# Mutating a minibinder against an Acidovorax thioesterase domain protein

The target is a thioesterase domain-containing protein from Acidovorax, and the sequence used here may be just one domain of it. The site combines a helical stretch near its N-terminus with the edge of a neighbouring β-strand and the loops around them.

Target sequence: MNGGVIAAGFDAAFVLAGLGHYDSKVVVTLELSVKFLSLALVNESLAFQAHVVRSAKNFSFAEGFLYQAGTVPAQHLAIATAMVAPAR

Starting binder, 92 residues: LRRALERALERASERIARLVGADVREQARENGLPGTAFIVQLHLEAVVRKEPSGRWSATLLMDVQVEPVDGAGLPDDQRVRVPPSRSLREIN

Predicted starting complex, target first:
């Protein structure tokens, strides 16, 4: 699976977590960093987990990982960090 | 909150569908499958929750199923279709 698709999946997950945290209409990603550890294959169900790690008023740091859904999450196919912010 | 989450998931679904379609089309060209078309089933499910710590997390489930079909006579831009589907659950 293309690395751009994986990055888009992480971006979506981070934005969703950020929306919950700030209760904002719009959250933007200011920074996204992905490390690809193993191939993510099509015809498999994948899970992007994202969580807010540290928050300031105007932005938050988040981290996440990718694993095959239905397995133990300890087998990370990729890991990521992000900085997200509520938009005015 | 729910409306913002739904809009964000919709935007992500559209973007991911475009990226997956482009990836499948490129892989088909590189692997010499010129007479084959593909249907890509893309399902996105998001679970957004407030953790006991008070911090928020999200899980995005992505299911990409690629199915080869007969593409004889189809133009290149119709050889890969990505009909997206999505669902959202919020857990407070």
């Amino acid at each position: 699976m293309n690395g751009g698709v994986i990055a888009a999946g992480f971006d979506a997950a981070f934005v969703l977590a950020g929306l919950g945290h700030y209760d904002s209409k719009v959250v933007v990603t200011l920074e996204l960093s992905v490390k690809f550890l193993s191939l993510a294959l099509v015809n498999e169900s994948l899970a992007f987990q994202a969580h807010v790690v540290r928050s300031a008023k105007n932005f938050s740091f988040a981290e996440g990982f990718l694993y095959q859904a239905g397995t133990v999450p300890a087998q990370h196919l990729a890991i990521a960090t992000a900085m997200v912010a509520p938009a005015r | 909150l729910r409306r913002a989450l739904e809009r964000a998931l919709e935007r992500a679904s559209e973007r991911i569908a475009r990226l997956v379609g482009a990836d499948v089309r490129e892989q088909a060209r590189e692997n010499g499958l010129p007479g084959t078309a593909f249907i890509v089933q893309l399902h996105l499910e998001a679970v957004v929750r407030k953790e006991p710590s008070g911090r928020w997390s999200a899980t995005l489930l992505m299911d990409v199923q690629v199915e080869p079909v007969d593409g004889a006579g189809l133009p290149d831009d119709q050889r890969v279709r990505v009909p997206p589907s999505r669902s959202l659950r919020e857990i407070n």

All the structures and outcomes below come from computational prediction, and none has been measured in the lab.

In the starting model, the binder's second strand runs alongside the target's strand. Binder Trp56, Ala58, Leu60, Met62 and Val64 make backbone hydrogen bonds with target Val52, Ala50, Phe48, Leu46 and Asn43, respectively. The binder's first helix lies against the helical part of the site. Each variant is built on the working design, meaning the best one so far, and is compared with it.

## Isoleucine in place of Arg55

This mutation is predicted to make no real difference, so the working design stays as it is. Binder Arg55, on the second strand, rests against target Val53 and hydrogen-bonds to its backbone. Isoleucine cannot make that side-chain bond and leans on target Val52 instead. Either the bond is worth little, or the new nonpolar contact makes up for it.

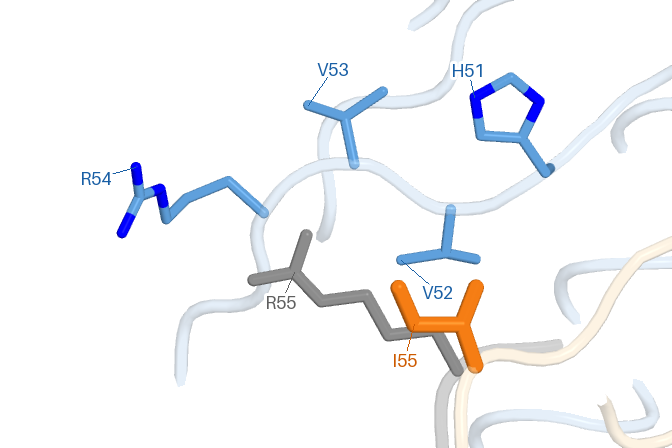
Isoleucine (orange) in place of binder Arg55 (gray), with target His51, Val52, Val53 and Arg54 in blue. In every panel, a dashed line is a polar contact in that particular model; the description keeps to bonds found in a majority of the models.

## Serine in place of Ala4, tyrosine in place of Ala8, phenylalanine in place of Leu19

Together these first-helix mutations come out neutral and are not kept. Binder Ala8 only grazes the target, whereas tyrosine lies across target Ala12, Val15, Leu16 and Leu19. Phenylalanine adds target Gly4 and Ala8 to the contact with Val5. On the other hand, serine loosens the contact with target Lys25, and binder Leu1 comes away from target Leu19. Gains and losses may be cancelling.

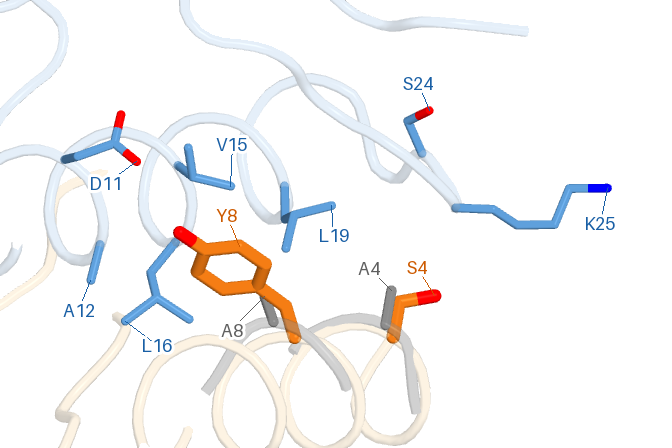
Tyrosine in place of binder Ala8 and serine in place of Ala4, near target Ala12, Val15, Leu16, Leu19 and Lys25.

## Methionine in place of Leu19

The prediction hardly moves, and leucine stays. Binder Leu19 touches target Val5, and the longer, more flexible methionine also reaches target Gly4 and Ala8. Phenylalanine covers the same patch, so wider coverage here seems to offer little.

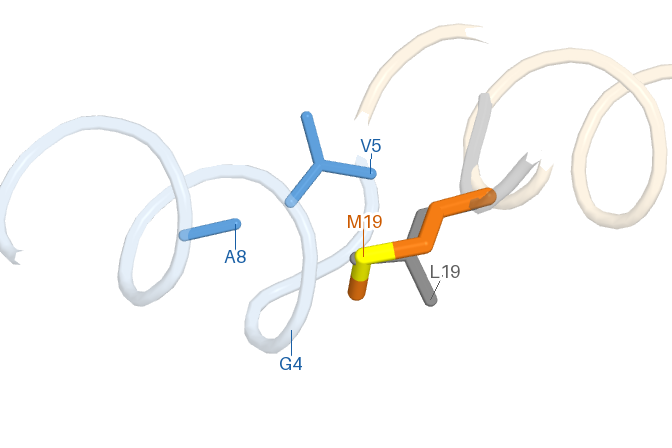
Methionine in place of binder Leu19, beside target Gly4, Val5 and Ala8.

## Arginine in place of Pro83

This is a predicted gain, and Arg83 joins the working design. The position is on the binder's third strand, where neither residue has a lasting contact with the target, so contacts do not explain the result. Proline lacks a backbone NH and often fits strands poorly, so replacing it might steady the binder's fold.

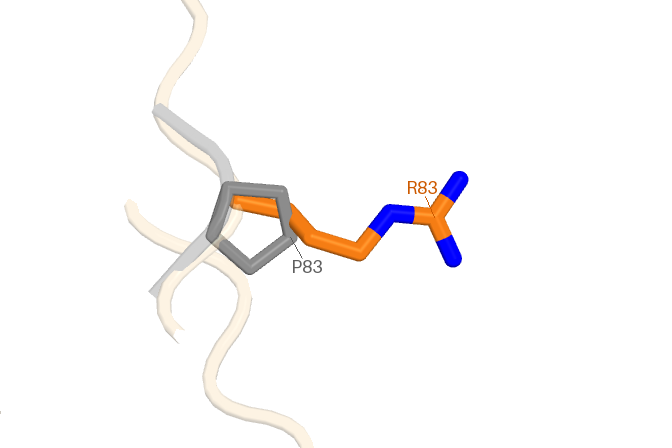
Arginine in place of binder Pro83, with no target residue close enough to draw.

## Lysine in place of Leu60

Lysine is expected to hurt badly and is dropped. Binder Leu60 sits in the middle of the paired strand, with its side chain against target Gly9 and Phe48. Lysine keeps those contacts and the backbone bond to Phe48, and even adds target Ala12. The likely trouble is its charge: an ammonium group is costly to take out of water, and these nonpolar neighbours offer little in return.

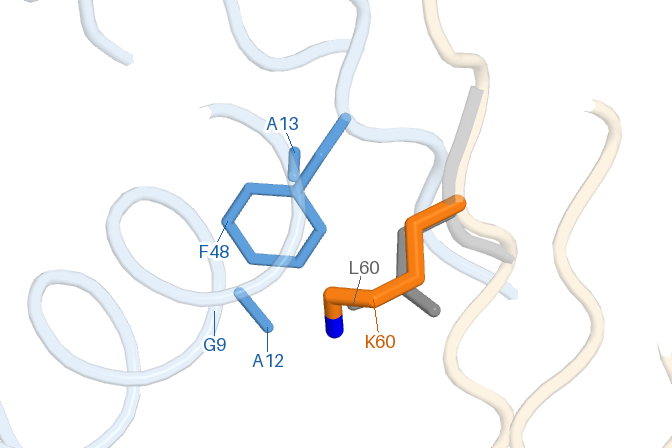
Lysine in place of binder Leu60, among target Gly9, Ala12, Ala13 and Phe48.

## Valine in place of Glu67

No appreciable change is predicted, so glutamate remains. Binder position 67 lies on the second strand just beyond the paired stretch, and neither side chain engages the target consistently. Valine generally suits strands, but that brings no visible benefit here.

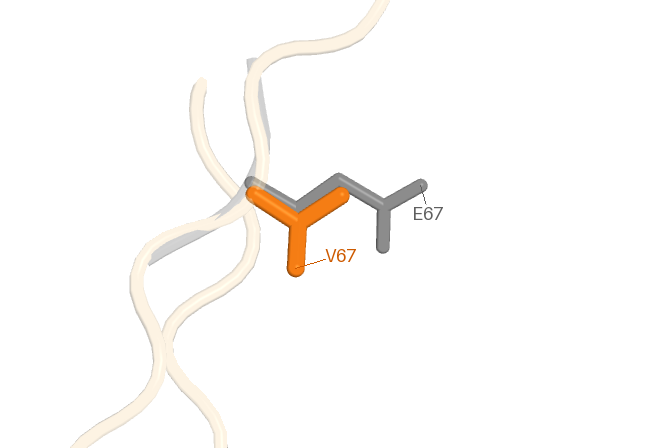
Valine in place of binder Glu67, with no target residue within drawing range.

## Methionine in place of Ala4, valine in place of Ile16, phenylalanine in place of Ser57

This variant is about level with the working design and is set aside. Methionine trades target Lys25 for Leu19, Ser24 and Val26, and binder Leu1 gains a hydrogen bond to target Ser24. The shorter valine only brushes target Val5 and Ala8, while phenylalanine rests on target His51 as serine does. Binder Arg55 and Trp56 lose their hydrogen bonds to the target's strand, which may offset the additions.

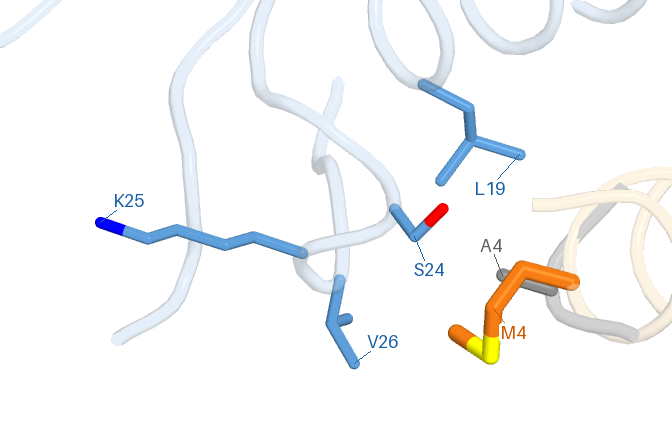
Methionine in place of binder Ala4, near target Leu19, Ser24, Lys25 and Val26.

## Histidine in place of Arg15

Histidine is expected neither to help nor to hurt, and is not adopted. From the first helix, binder Arg15 touches target Ala8 and forms a salt bridge with target Asp11. Histidine loses the bridge and scarcely reaches Ala8. The ion pair apparently contributes little, as is common where water competes for both charges.

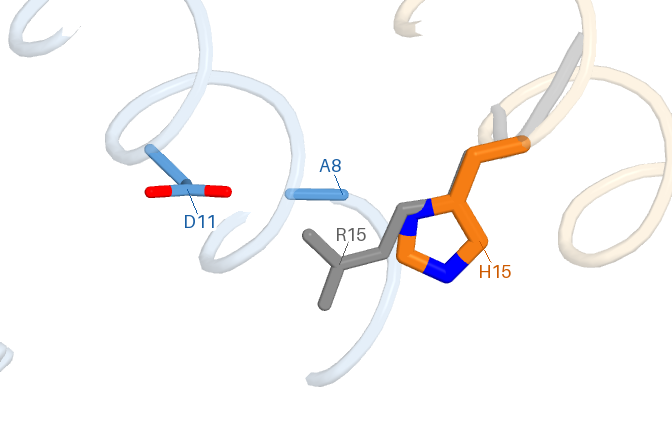
Histidine in place of binder Arg15, with target Ala8 and Asp11.

## Isoleucine in place of Val64

The predicted result is a tie, which leaves valine in place. Binder Val64 contacts target Met1 and Val42 and shares a backbone bond with target Asn43. Isoleucine retains only the Met1 contact, suggesting that this end of the strand pairing has some slack.

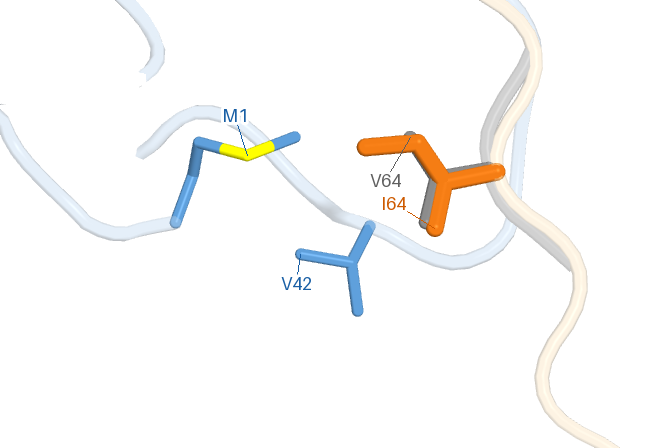
Isoleucine in place of binder Val64, next to target Met1 and Val42.

## Threonine in place of Arg15

Threonine leaves the prediction essentially unchanged and is not carried forward. It gives up both the salt bridge to target Asp11 and the contact with target Ala8, with nothing steady to replace them. Taken with histidine, this strengthens the inference that the bridge is dispensable.

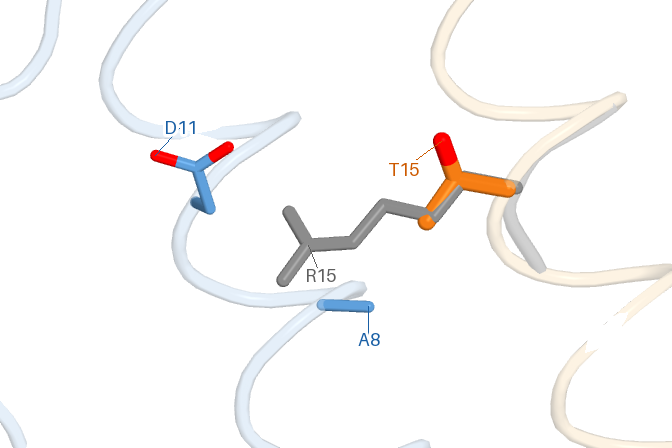
Threonine in place of binder Arg15, opposite target Ala8 and Asp11.

## Leucine in place of Glu90

Leucine is expected to help, so the working design now carries Leu90 as well as Arg83. Neither glutamate nor leucine at this third-strand position holds a contact with the target. Better packing within the binder or the removal of a negative charge could be responsible, but the interface gives no explanation.

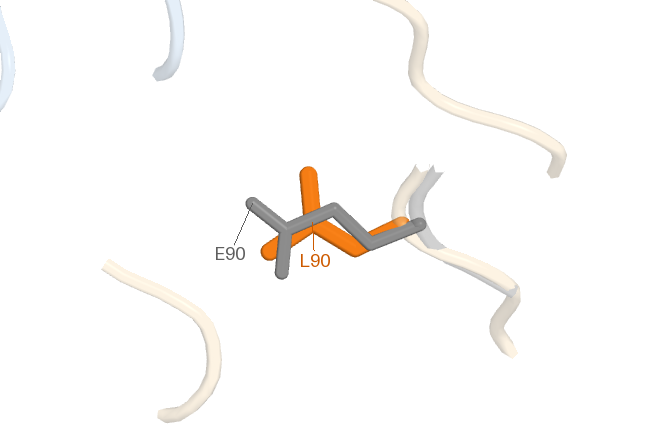
Leucine in place of binder Glu90, with no target residue near enough to show.

## Valine in place of Ile16, methionine in place of Ala46, asparagine in place of Thr59

The combination brings no predicted gain or loss, and none of it is kept. Methionine reaches from the binder's first strand to target Ala12, Ala13 and Leu16, where alanine only skims Leu16. Meanwhile, valine weakens the contact with target Ala8, and asparagine loses threonine's hydrogen bond to target Gln49. Target Leu16 also picks up binder Ala8 and Val48 while losing binder Ala58, so the packing seems to be redistributed without net benefit.

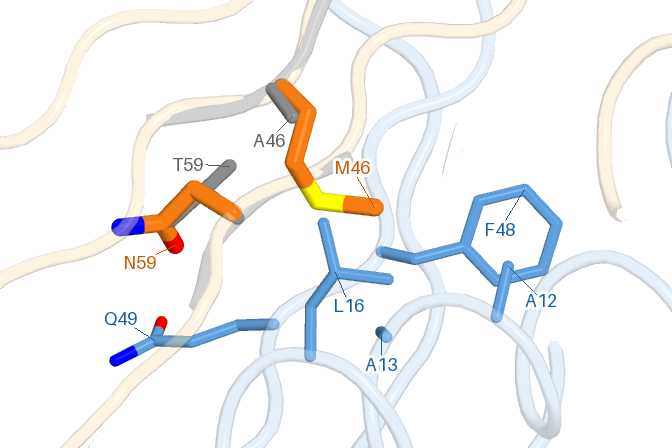
Methionine in place of binder Ala46 and asparagine in place of Thr59, with target Ala12, Ala13, Leu16, Phe48 and Gln49.

## Isoleucine in place of Val20, aspartate in place of Gly35, isoleucine in place of Val64

These three are predicted to be neutral as a set, and the working design is unchanged. Binder Ile20 meets target Val5 just as valine does, and Asp35 sits in a loop with no steady target partner. Binder Ile64 this time keeps the backbone bond to target Asn43 and touches both Met1 and Val42. The loss of that bond with isoleucine alone therefore does not look inevitable.

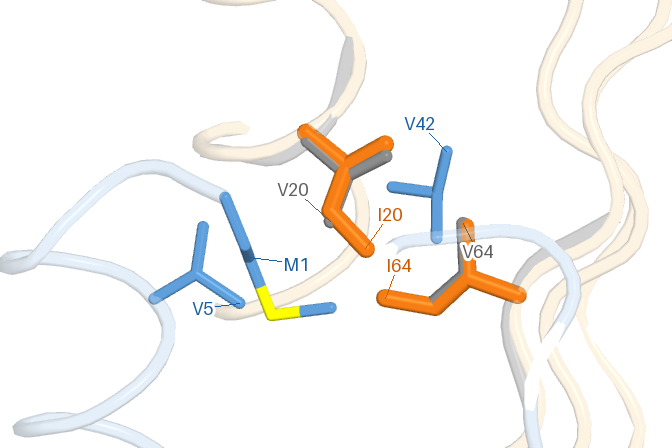
Isoleucines in place of binder Val64 and Val20, with target Met1, Val5 and Val42.

## Glutamate in place of Pro34, aspartate in place of Ile39, lysine in place of Arg79

The computed outcome is much the same as before, so the variant is left behind. Binder positions 34 and 79 are in loops and 39 is on the first strand, and none has a stable target contact before or after. Binder Asp23 gains a hydrogen bond to the backbone of target Asn2, with no evident payoff.

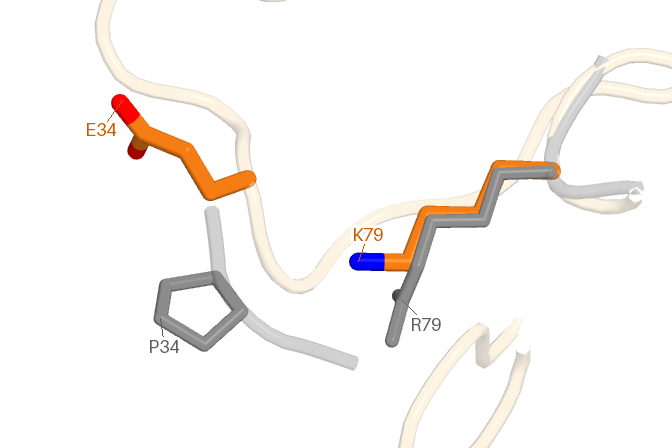
Glutamate in place of binder Pro34 and lysine in place of Arg79, with the old binder overlaid on the new pose and no target residue close enough to draw.

## Arginine in place of Ala58, valine in place of Thr59, isoleucine in place of Val64

A large predicted loss rules this variant out. Binder Ala58 points its methyl group at target Leu16 and Ala17. Arginine extends onward to target Gly20, and binder Trp56 loses its hydrogen bond to that residue along with its packing against target Gly20 and His21. Valine swaps the hydrogen bond to target Gln49 for simple contact, while isoleucine preserves the contacts of binder Val64.

Arginine is the main suspect, since it plausibly crowds out the tryptophan and Ile64 alone is neutral. With three mutations at once, though, the blame is not certain.

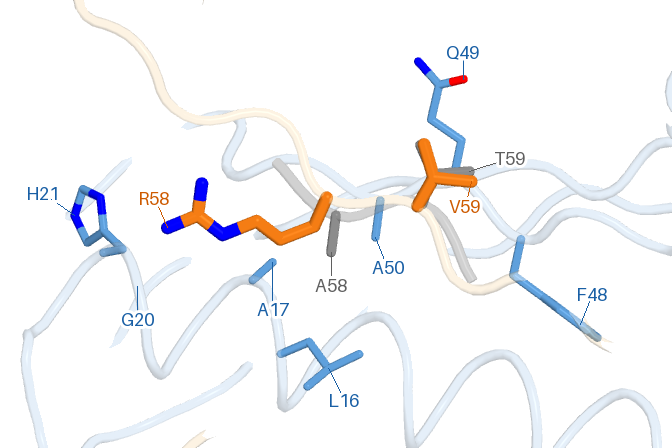
Arginine in place of binder Ala58 and valine in place of Thr59, near target Leu16, Ala17, Gly20, His21 and Gln49.

## Asparagine in place of Leu5, alanine in place of Gly21, lysine in place of Arg79

This set is expected to help, and all three mutations enter the working design. Binder Asn5 lies against target Leu16 and Leu19 as leucine does, while binder Ala21 and Lys79 have no persistent target contact. Elsewhere, binder Val48 now meets target Leu16, and binder Arg55 meets target Val52.

Alanine favors a helix more than glycine does, so it may firm up the first helix. Lys79 also appears in an earlier neutral set, but none of the three is tested alone, so the credit stays with the group.

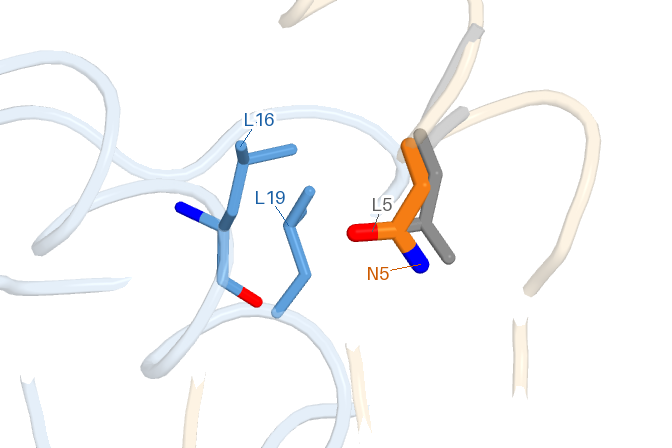
Asparagine in place of binder Leu5, beside target Leu16 and Leu19.

## Glutamine in place of Ala58

Glutamine produces a large predicted loss, so alanine is retained. On paper the new side chain looks attractive: it keeps alanine's contacts and adds hydrogen bonds to the backbones of target Ala13 and Phe48. However, binder Val48 loses target Leu16, and binder Arg55 no longer rests against target His21 and Val53.

This single mutation isolates position 58. Together with the arginine variant, it suggests a tight space that cannot comfortably take a long polar side chain, although size and polarity are not tested separately.

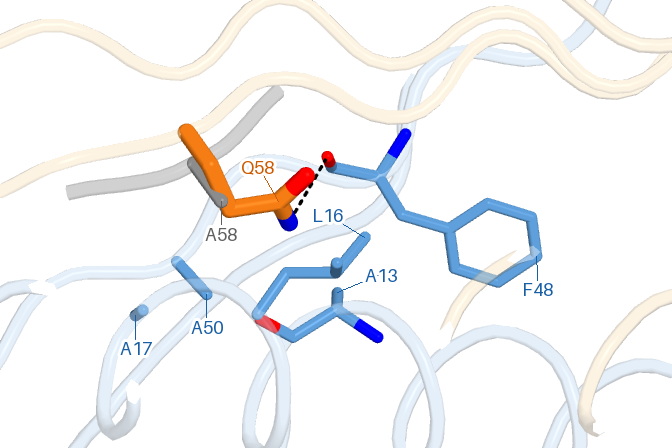
Glutamine in place of binder Ala58, among target Ala13, Leu16, Ala17, Phe48 and Ala50.

## Histidine in place of Arg11

The expected effect is negligible, and arginine stays. Binder Arg11, on the first helix, makes only glancing contact with target Val26, and histidine has no regular partner on the target. There seems to be little here to lose.

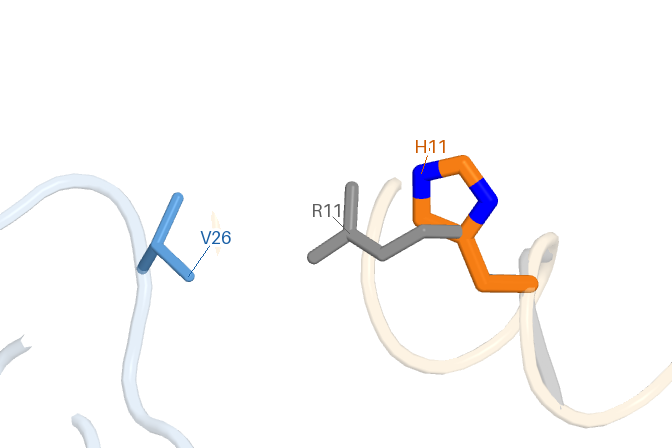
Histidine in place of binder Arg11, with target Val26.

## Glutamate in place of Val20

This variant roughly matches the working design in the prediction and is not taken up. Binder Val20 sits against target Val5, which glutamate hardly touches. Isoleucine here is also part of a neutral set, so the position appears permissive, perhaps because a charged side chain can turn toward water.

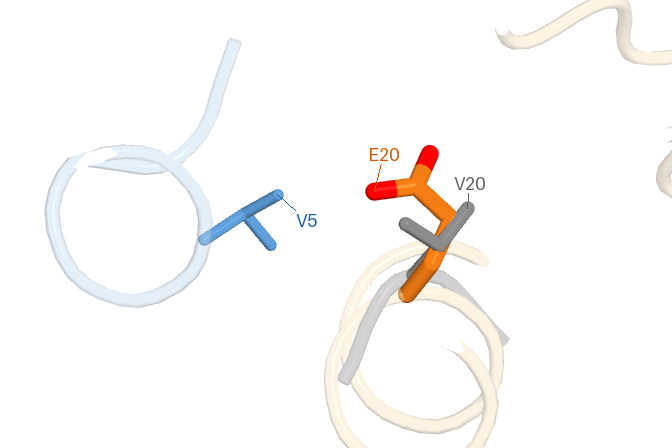
Glutamate in place of binder Val20, beside target Val5.

## The resulting design

The best design overall has asparagine in place of Leu5, alanine in place of Gly21, lysine in place of Arg79, arginine in place of Pro83 and leucine in place of Glu90. It represents a large predicted gain over the start, and its interface is modelled with confidence.

Final sequence: LRRANERALERASERIARLVAADVREQARENGLPGTAFIVQLHLEAVVRKEPSGRWSATLLMDVQVEPVDGAGLPDDQKVRVRPSRSLRLIN

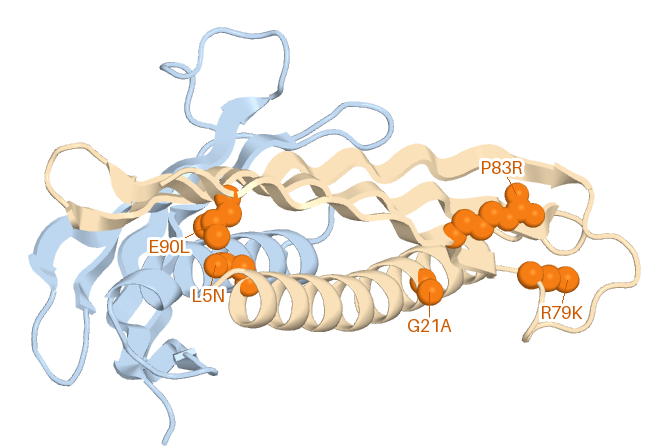
The whole final complex, with the target in pale blue, the binder in pale orange and the side chains that differ from the start as orange spheres.

## What this target wants from a binder

The predictions favor a binder strand, here residues 56 to 66, that pairs with the target's backbone from Val52 back to Asn43. The side chains facing the target's helical stretch appear to matter most. Keep a small residue like alanine at binder position 58, against target Leu16 and Ala17, and a hydrophobic one like leucine at 60, against target Gly9 and Phe48. Binder Trp56, on target Gly20 and His21, and binder Met62, on target Val5 and Phe48, flank this core. Both look worth keeping, although neither is mutated here.

The binder's first helix covers target Val5, Ala8, Leu16 and Leu19 and is more forgiving. Binder positions 15, 19 and 20 accept several side chains, and the salt bridge to target Asp11 appears optional. Strand positions 55 and 64 both tolerate isoleucine. Four of the five retained mutations have no steady target contact, which suggests that the binder's own fold deserves attention too.

Avoid long polar or charged side chains at binder position 58 and a charge like lysine's at 60. At those positions, the predictions favor a snug nonpolar fit even when a longer side chain offers more contacts.